# A helical minibinder against a DUF1318 domain

The starting design is an 81-residue minibinder that lays its third helix across a DUF1318 domain-containing protein from Gammaproteobacteria. The structures and effects described here come from computational prediction, with no binding measurements behind them.

Target sequence: MKASKLLVTFTALSMAFSAWALSLDSAKNQGLVGETASGYLAAVSSNAQVQALIDDVNAKRKAKYQQLAKKNGISLSQVEALAGKKAIEKTAKGHYVKVNGSWVKK

Starting binder sequence: SLSSKEAVRILEELLKEIIRIIEEAEKAGPNMKELKKIKKELEKIVRRAEETVRQSDTPETRRLLNEVRKNFVAFAFQYFQ

Folding the sequences together gives this model.
């Protein structure tokens, strides 16, 4: 029954018309990605699908951080640091954060 | 125009105020309607800090404005990502 539950979840994601229907929530639940102090995701366990997810999320985050930096009159690096601190603080129990180069499970 | 010393004092009070409001919000656990009102209040503090720096623009007043702005952005990440 556990394999059937995982298969149903995977099937639903594949019906979203994406060759890599891996969501951020699913990747975090599986321990594949984690938050970093830089404000960007990094791979805990990498493959092509995981790296594609990371690249997409991080590109969107960077665009948002640039917009916020401009709007609020602070540097991009300041926004990234604030975002990273907050992302680590808000990371759910059982998910990964990277602290001083090491992955730590919350 | 405003003396540098008086501008610093005003900015330090604005910085204390934005920090206090954010800390009280975290303790109170406000709903989205309350968060939107708090955001508007914080935006007013940022505008007052910006006006103060316009009246006395020094490296020290710019640094304090930057701290006020960072607190606002941290609040936005907490509640409005």
């Amino acid at each position: 029954m556990k394999a059937s539950k995982l298969l149903v979840t995977f099937t639903a994601l594949s019906m979203a018309f994406s060759a890599w229907a891996l969501s951020l929530d699913s990747a975090k639940n599986q321990g594949l990605v984690g938050e970093t102090a830089s404000g960007y995701l990094a791979a805990v366990s990498s493959n092509a699908q995981v790296q594609a997810l990371i690249d997409d999320v991080n590109a969107k985050r960077k665009a948002k951080y640039q917009q916020l930096a401009k709007k609020n009159g602070i540097s991009l690096s300041q926004v990234e640091a604030l975002a990273g601190k907050k992302a680590i603080e808000k990371t759910a129990k059982g998910h990964y954060v990277k602290v001083n180069g090491s992955w730590v499970k919350k | 125009s405003l003396s540098s010393k008086e501008a610093v004092r005003i900015l330090e009070e604005l910085l204390k105020e934005i920090i206090r409001i954010i800390e009280e919000a975290e303790k109170a656990g406000p709903n989205m309607k309350e968060l939107k009102k708090i955001k508007k209040e914080l935006e007013k503090i940022v505008r007052r800090a910006e006006e103060t720096v316009r009246q006395s623009d020094t490296p020290e007043t710019r640094r304090l404005l930057n701290e006020v702005r960072k607190n606002f952005v941290a609040f936005a990440f907490q509640y409005f990502q």

The binder's Phe77 sits in a largely hydrophobic patch formed by target Tyr65, Leu68, Val79, Leu82, Ala83 and Lys86. Binder Val73 meets target Asn72, Ile74 and Leu82, with binder Lys70 and Phe72 alongside. Hydrogen bonds run from binder Asn66 to target Gln78, from binder Arg69 to the backbone of target Asn72 and Gly73, and from binder Gln78 to target Lys86 and Lys90.

Each variant is compared with the parent, the best design up to that point. All mutations are in the binder.

## Helix 3 and the binder's tail

With E26K and Q81V, computed binding goes up. Position 26, in helix 1, has no lasting target contact as either residue. At the tail, Gln81 only grazes target Lys90, while Val81 also brushes target Leu68. A nonpolar tail may suit that leucine, but such faint contacts explain little. This variant becomes the parent.

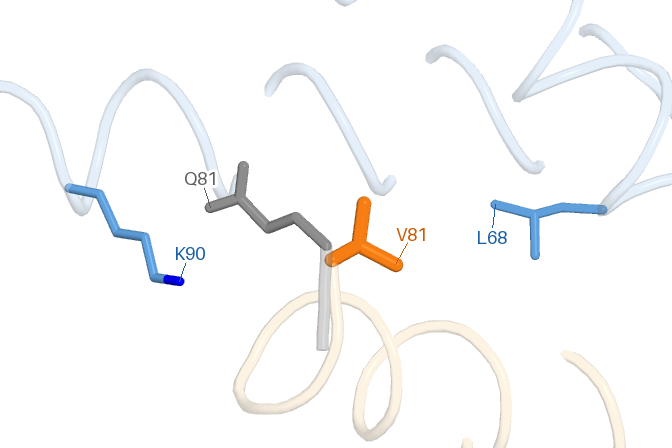
Q81V beside target Leu68 and Lys90, with the old side chain in gray, the new one in orange and target residues in blue. These views use one predicted model apiece and draw its polar contacts as dashes; the text counts only contacts that most of the models share.

Adding I22V, R69K and A76L makes the modelled interaction stronger. Position 22 stays clear of the target. Lys69 keeps the contact with target Ile74 but gives up the arginine's backbone hydrogen bonds, and binder Lys70 leaves Ile74. Leu76 lightly touches target Leu68 and Asn72, which alanine did not reach, and this extra cover may contribute. All three mutations carry forward.

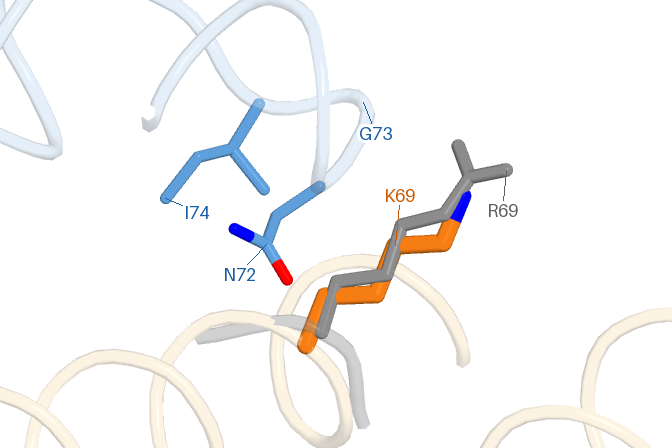
R69K with target Asn72, Gly73 and Ile74.

K26R with F77L raises computed binding. In the parent, Lys26 lies near the like charge of target Lys86, whereas Arg26 has no persistent contact. Leu77 keeps target Leu68, Leu82 and Ala83 but lets go of Tyr65, Val79 and Lys86, and binder Val73 now reaches Val79. The smaller side chain may let the helix seat better, although eased repulsion could also matter. This variant is the new parent.

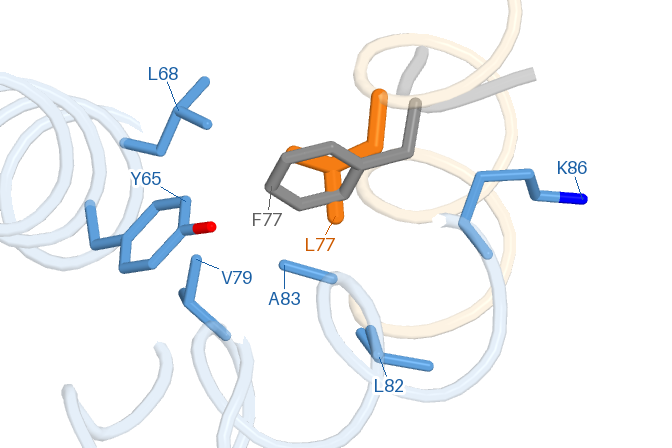
F77L among target Tyr65, Leu68, Val79, Leu82, Ala83 and Lys86.

## The hydrophobic patch and its polar edge

The modelled interaction gets much weaker with V73L, L76Y and Q78D. Leu73 trades target Asn72 and Ile74 for Leu68, which Tyr76 also leans on and binder Leu77 loses. Asp78 forms a salt bridge with target Lys86, but binder Asn66 and Lys70 both lose target Gln78. The larger side chains may shift the helix at a cost the salt bridge cannot repay. The parent stays.

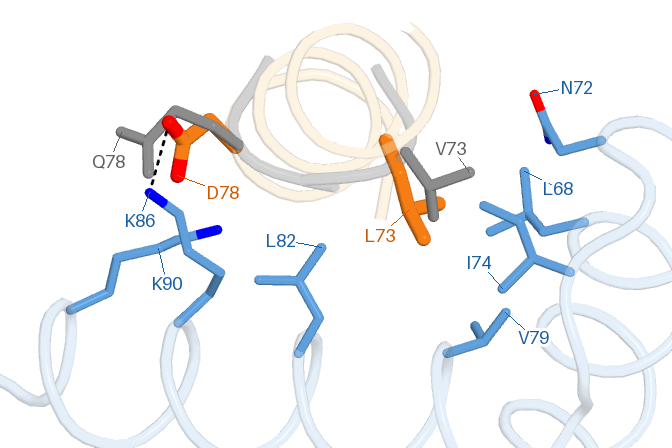
V73L and Q78D with target Leu68, Asn72, Ile74, Val79, Leu82, Lys86 and Lys90.

L76R, L77I and V81I together lower computed binding. Arg76 rests against target Leu68 but brings positive charge near target Lys71. Ile77, branched closer to the backbone than leucine, exchanges Leu68 for target Lys86. Ile81 adds Leu68 to the target Lys64 contact that valine makes in this parent. Repulsion or a poorer fit at 77 could be responsible, and the mutations are dropped.

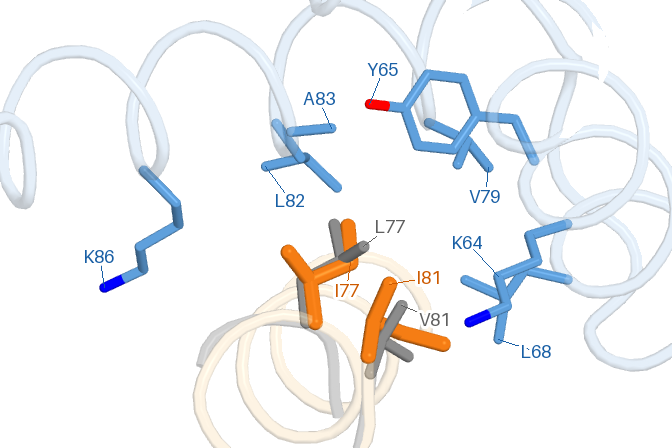
L77I and V81I near target Lys64, Tyr65, Leu68, Leu82, Ala83 and Lys86.

Combining N66F, A74D and L77R sends computed binding sharply down. The binder cannot be placed reliably, so its new contacts are unknown. In the parent, Asn66 hydrogen-bonds to target Gln78, Ala74 skims target Leu82 and Lys86, and Leu77 fills the hydrophobic patch. Removing that bond while placing charges against nonpolar surface is plausibly costly. None is kept.

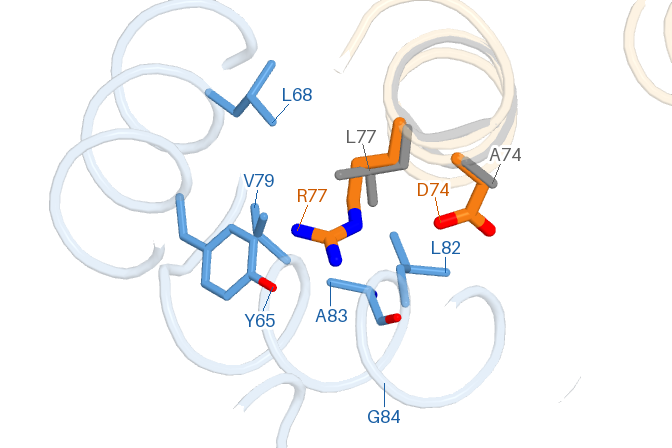
L77R and A74D, laid onto the parent's pose, with target Tyr65, Leu68, Val79, Leu82, Ala83 and Gly84.

N66I with L77W leaves the modelled interaction far weaker. Ile66 touches target Ile74 in place of hydrogen-bonding to target Gln78, which binder Lys70 also loses. Trp77 holds target Leu68 and Ala83 and spreads to Arg61, Lys64 and Tyr65, but leaves Leu82. The broader reach apparently does not replace the original contacts, and the parent remains.

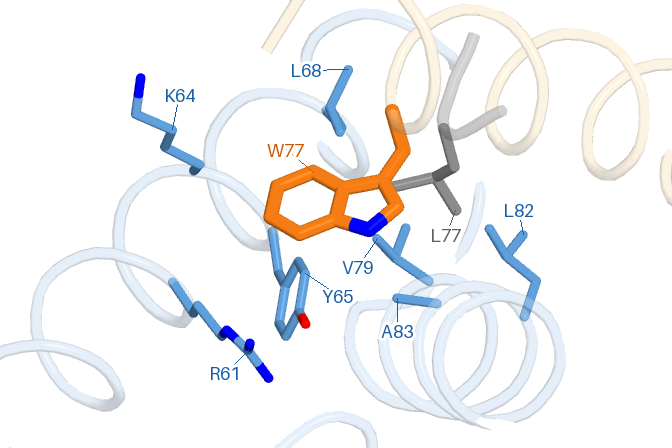
L77W with target Arg61, Lys64, Tyr65, Leu68, Val79, Leu82 and Ala83.

Computed binding falls steeply for N66Y and V73Y, and the prediction finds no dependable arrangement of the complex. The parent's Val73 nestles among target Asn72, Ile74, Val79 and Leu82, where a tyrosine ring may not fit. The Asn66 side chain that bonds to target Gln78 is also gone. The pair is discarded.

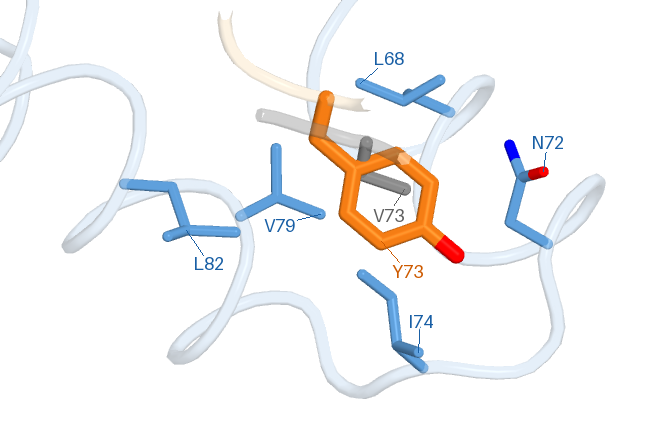
V73Y with target Leu68, Asn72, Ile74, Val79 and Leu82.

Pairing N66Y with V73A also weakens the modelled interaction greatly. Tyr66 lies against target Ile74 and bonds to the target Ser75 backbone instead of Gln78. Ala73 makes only glancing contacts, suggesting an underfilled site. Binder Leu77 gains target Tyr65 and Val79, but the links from binder Lys69 to Ile74, Lys70 to Leu82 and Gln78 to Lys86 give way. As both tyrosine variants share N66Y, position 73 cannot be blamed alone. The parent is retained.

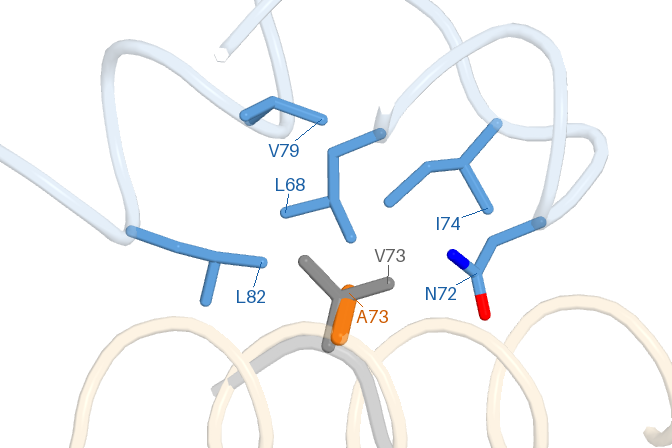
V73A with target Leu68, Asn72, Ile74, Val79 and Leu82.

## The rim, from target Lys90 to Asn72

R26K and Q78E leave computed binding about level. Neither residue at 26 holds a target contact here. Glu78 replaces the glutamine's contacts with target Lys86 and its backbone hydrogen bond to target Lys90 with a salt bridge to Lys90. This looks like an even trade, and the parent keeps its place.

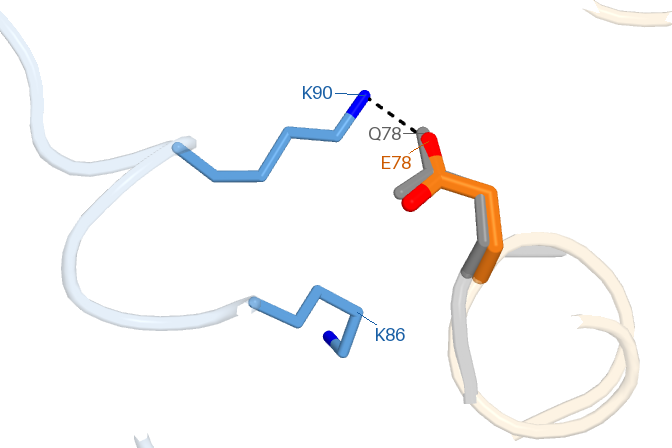
Q78E with target Lys86 and Lys90.

The modelled interaction gets weaker with L76K and Q78S. Ser78 preserves the glutamine's contacts with target Lys86 and Lys90. Lys76 swaps a light touch on target Leu68 and Asn72 for a hydrogen bond to Asn72, while binder Phe72 loses that residue and Val81 gains Leu68. The more evident disturbance is around 76, though serine is not cleared. Neither is adopted.

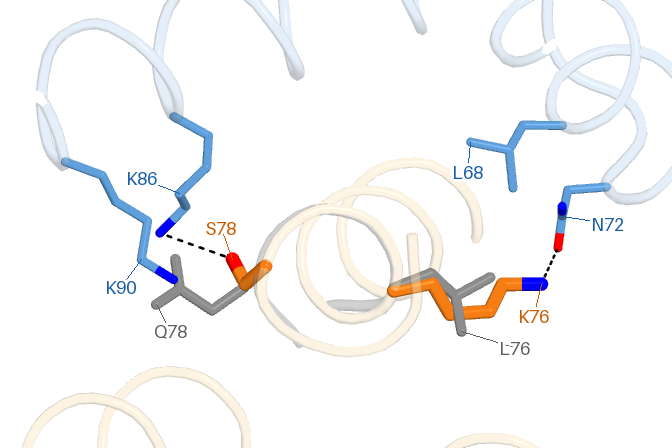
Q78S and L76K with target Leu68, Asn72, Lys86 and Lys90.

K69A with F72R brings computed binding down. Ala69 only skims target Asn72 and Ile74, whereas the lysine's long carbon chain rests on Ile74. Arg72 hydrogen-bonds to target Asn72 where the phenyl ring lay against it. That bond may not make up for the lost nonpolar cover, and the parent is unchanged.

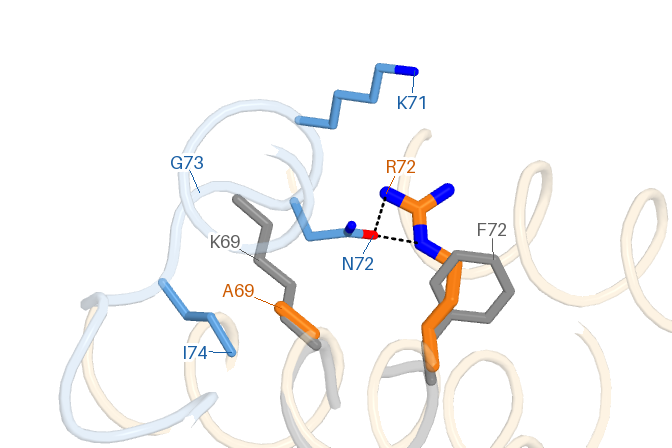
K69A and F72R with target Lys71, Asn72, Gly73 and Ile74.

N66K, F72M and L76M make the modelled interaction much weaker. Lys66 grazes target Ile74 and Gln78 without the asparagine's hydrogen bond, and Met72 hardly reaches target Asn72. Met76 settles on target Leu68 and binder Leu77 gains target Tyr65, but binder Gln78 loses its bond to Lys86, and binder Lys39 nears the like charge of target Lys71. Losing hydrogen bonds at both ends may explain the drop. The variant is set aside.

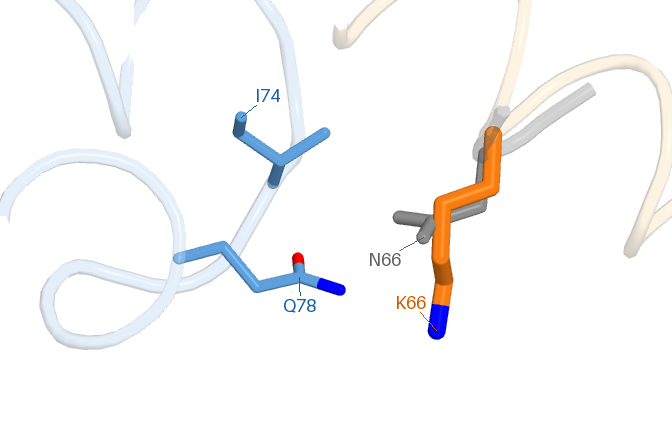
N66K with target Ile74 and Gln78.

## The Gly73–Ile74 loop and the patch beside it

With N31T and K69R, computed binding is essentially unchanged. Position 31 lies in a binder loop without stable target contact. Arg69 keeps target Ile74 and regains Gly73, including a backbone hydrogen bond, while binder Val73 loses target Val79. Lysine and arginine appear interchangeable here, suggesting that R69K did not drive the earlier gain. The parent stands.

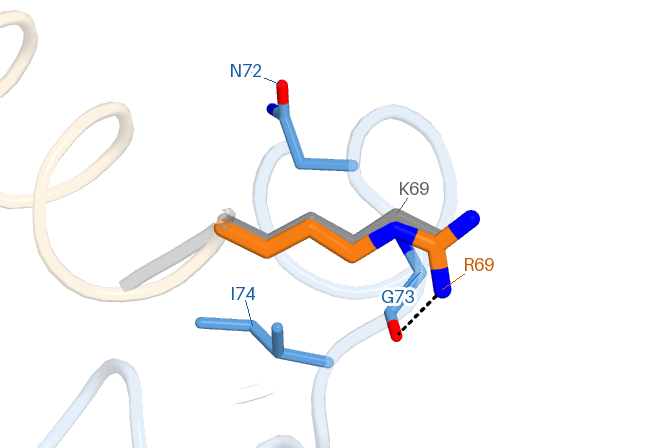
K69R with target Asn72, Gly73 and Ile74.

K69Q and L77F cut computed binding substantially. Gln69 touches target Ile74 as lysine did, and binder Lys70 joins it. Phe77 recovers target Tyr65, Val79 and Lys86 and adds a backbone hydrogen bond to Lys90, but binder Val73 loses Val79. This fits a preference for leucine at 77, although losing the charge at 69 could matter too. Neither mutation is kept.

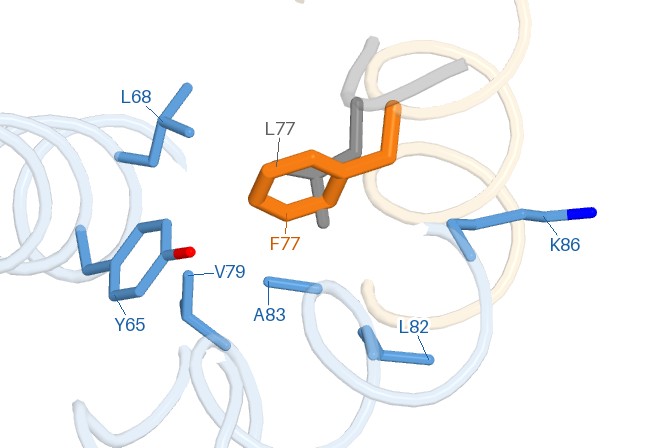
L77F among target Tyr65, Leu68, Val79, Leu82, Ala83 and Lys86.

The modelled interaction is far weaker with K69E and L76H. Glu69 still lies on target Ile74 and His76 rests more fully on target Leu68 than leucine did, but binder Gln78 loses its hydrogen bond to Lys86. Negative charge may sit poorly near the backbone carbonyls of the target loop, though the contacts leave the size of the loss unexplained. The parent is preferred.

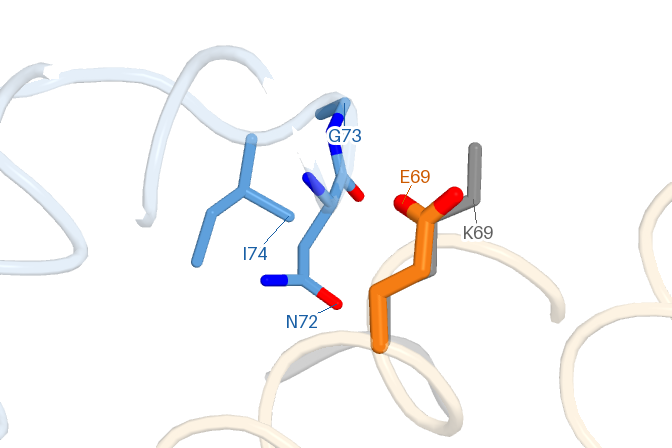
K69E with target Asn72, Gly73 and Ile74.

For F72N and L77M, computed binding goes down. The small binder Asn72 scarcely meets target Asn72, which the ring covered. Met77 keeps target Leu82 and Ala83 but trades Leu68 for Val79. Binder Val73 loses Val79, Lys70 moves from Leu82 to Ile74, and Val81 picks up Leu68. The reshuffled interface seems to fit less well and is not carried forward.

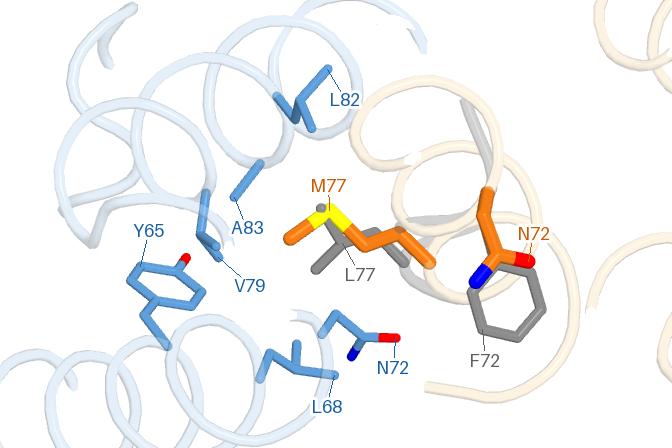
L77M and F72N with target Tyr65, Leu68, Asn72, Val79, Leu82 and Ala83.

K69I with L77M produces a large fall in computed binding. Ile69 adds target Asn72 to Ile74, and Met77 adds target Val79 to the leucine's contacts. However, binder Val73 loses Val79, Lys70 loses target Gln78, and binder Gln78 loses its backbone bond to Lys90. Since the other Met77 variant suffers less, Ile69 may be a poorer partner mutation than Asn72. The parent holds.

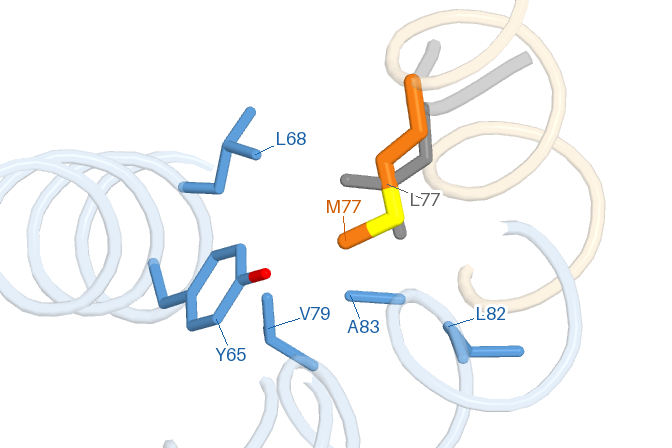
L77M with target Tyr65, Leu68, Val79, Leu82 and Ala83.

F72Y and L77Q weaken the modelled interaction severely. Tyr72 lies against target Asn72 much as phenylalanine did. Gln77 keeps target Leu68 and Ala83 and hydrogen-bonds to the backbone of Val79 and Ala83, but leaves Leu82. Binder Val73 loses Val79, and Val81 loses target Lys64. Burying a polar amide in the hydrophobic patch is the likelier cost. Neither mutation is adopted.

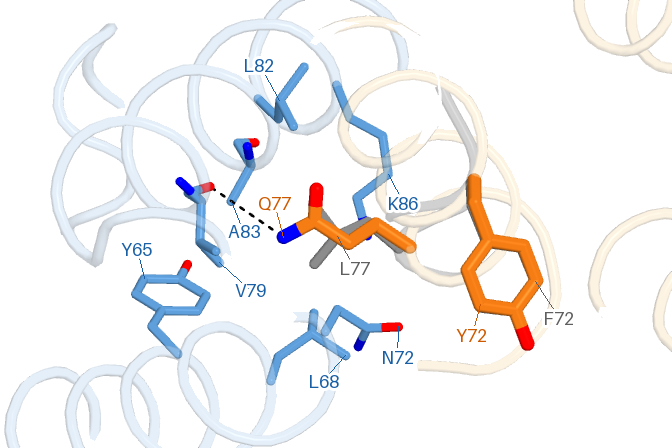
L77Q and F72Y with target Tyr65, Leu68, Asn72, Val79, Leu82, Ala83 and Lys86.

## What the target wants

The best design overall is the third variant, which differs from the start by I22V, E26R, R69K, A76L, F77L and Q81V. Its interface is confidently predicted, and its computed binding is far stronger than the starting design's.

Final binder sequence: SLSSKEAVRILEELLKEIIRIVEEARKAGPNMKELKKIKKELEKIVRRAEETVRQSDTPETRRLLNEVKKNFVAFLLQYFV

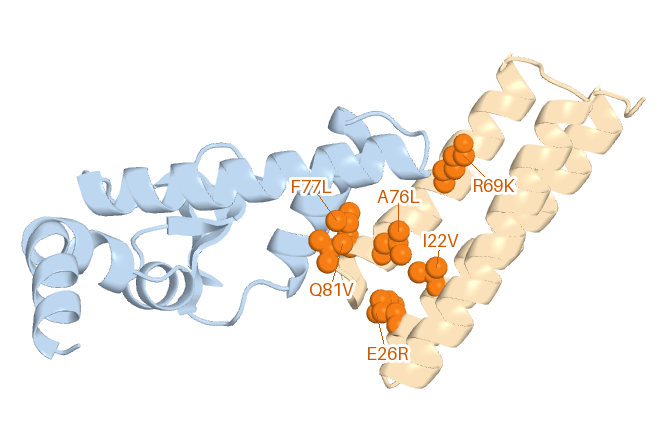
The final complex, with the target in pale blue, the binder in pale orange and side chains that differ from the start as orange spheres.

Every variant combines mutations, so preferences at single positions are inferences. The predictions favor a compact aliphatic center on helix 3, with Val73 against target Asn72, Ile74, Val79 and Leu82, and Leu77 against target Leu68, Leu82 and Ala83. Binder Leu76 and Val81 add nonpolar cover at the edge, Phe72 lies over target Asn72, and Lys70 rests on target Gln78 and Leu82.

Polar contacts are favored at both ends. Binder Asn66 bonds to target Gln78, and every variant that replaces it has far lower computed binding. Binder position 78 suits glutamine or glutamate facing the target's lysines, while position 69 suits lysine or arginine over target Ile74.

The predictions argue against resizing Val73, putting aromatic or polar side chains at 77, placing positive charge at 76 near target Lys71, and removing the positive charge at 69. Extra contacts are a poor guide in these models when they come at the expense of the Val73 fit or the hydrogen bonds at either end.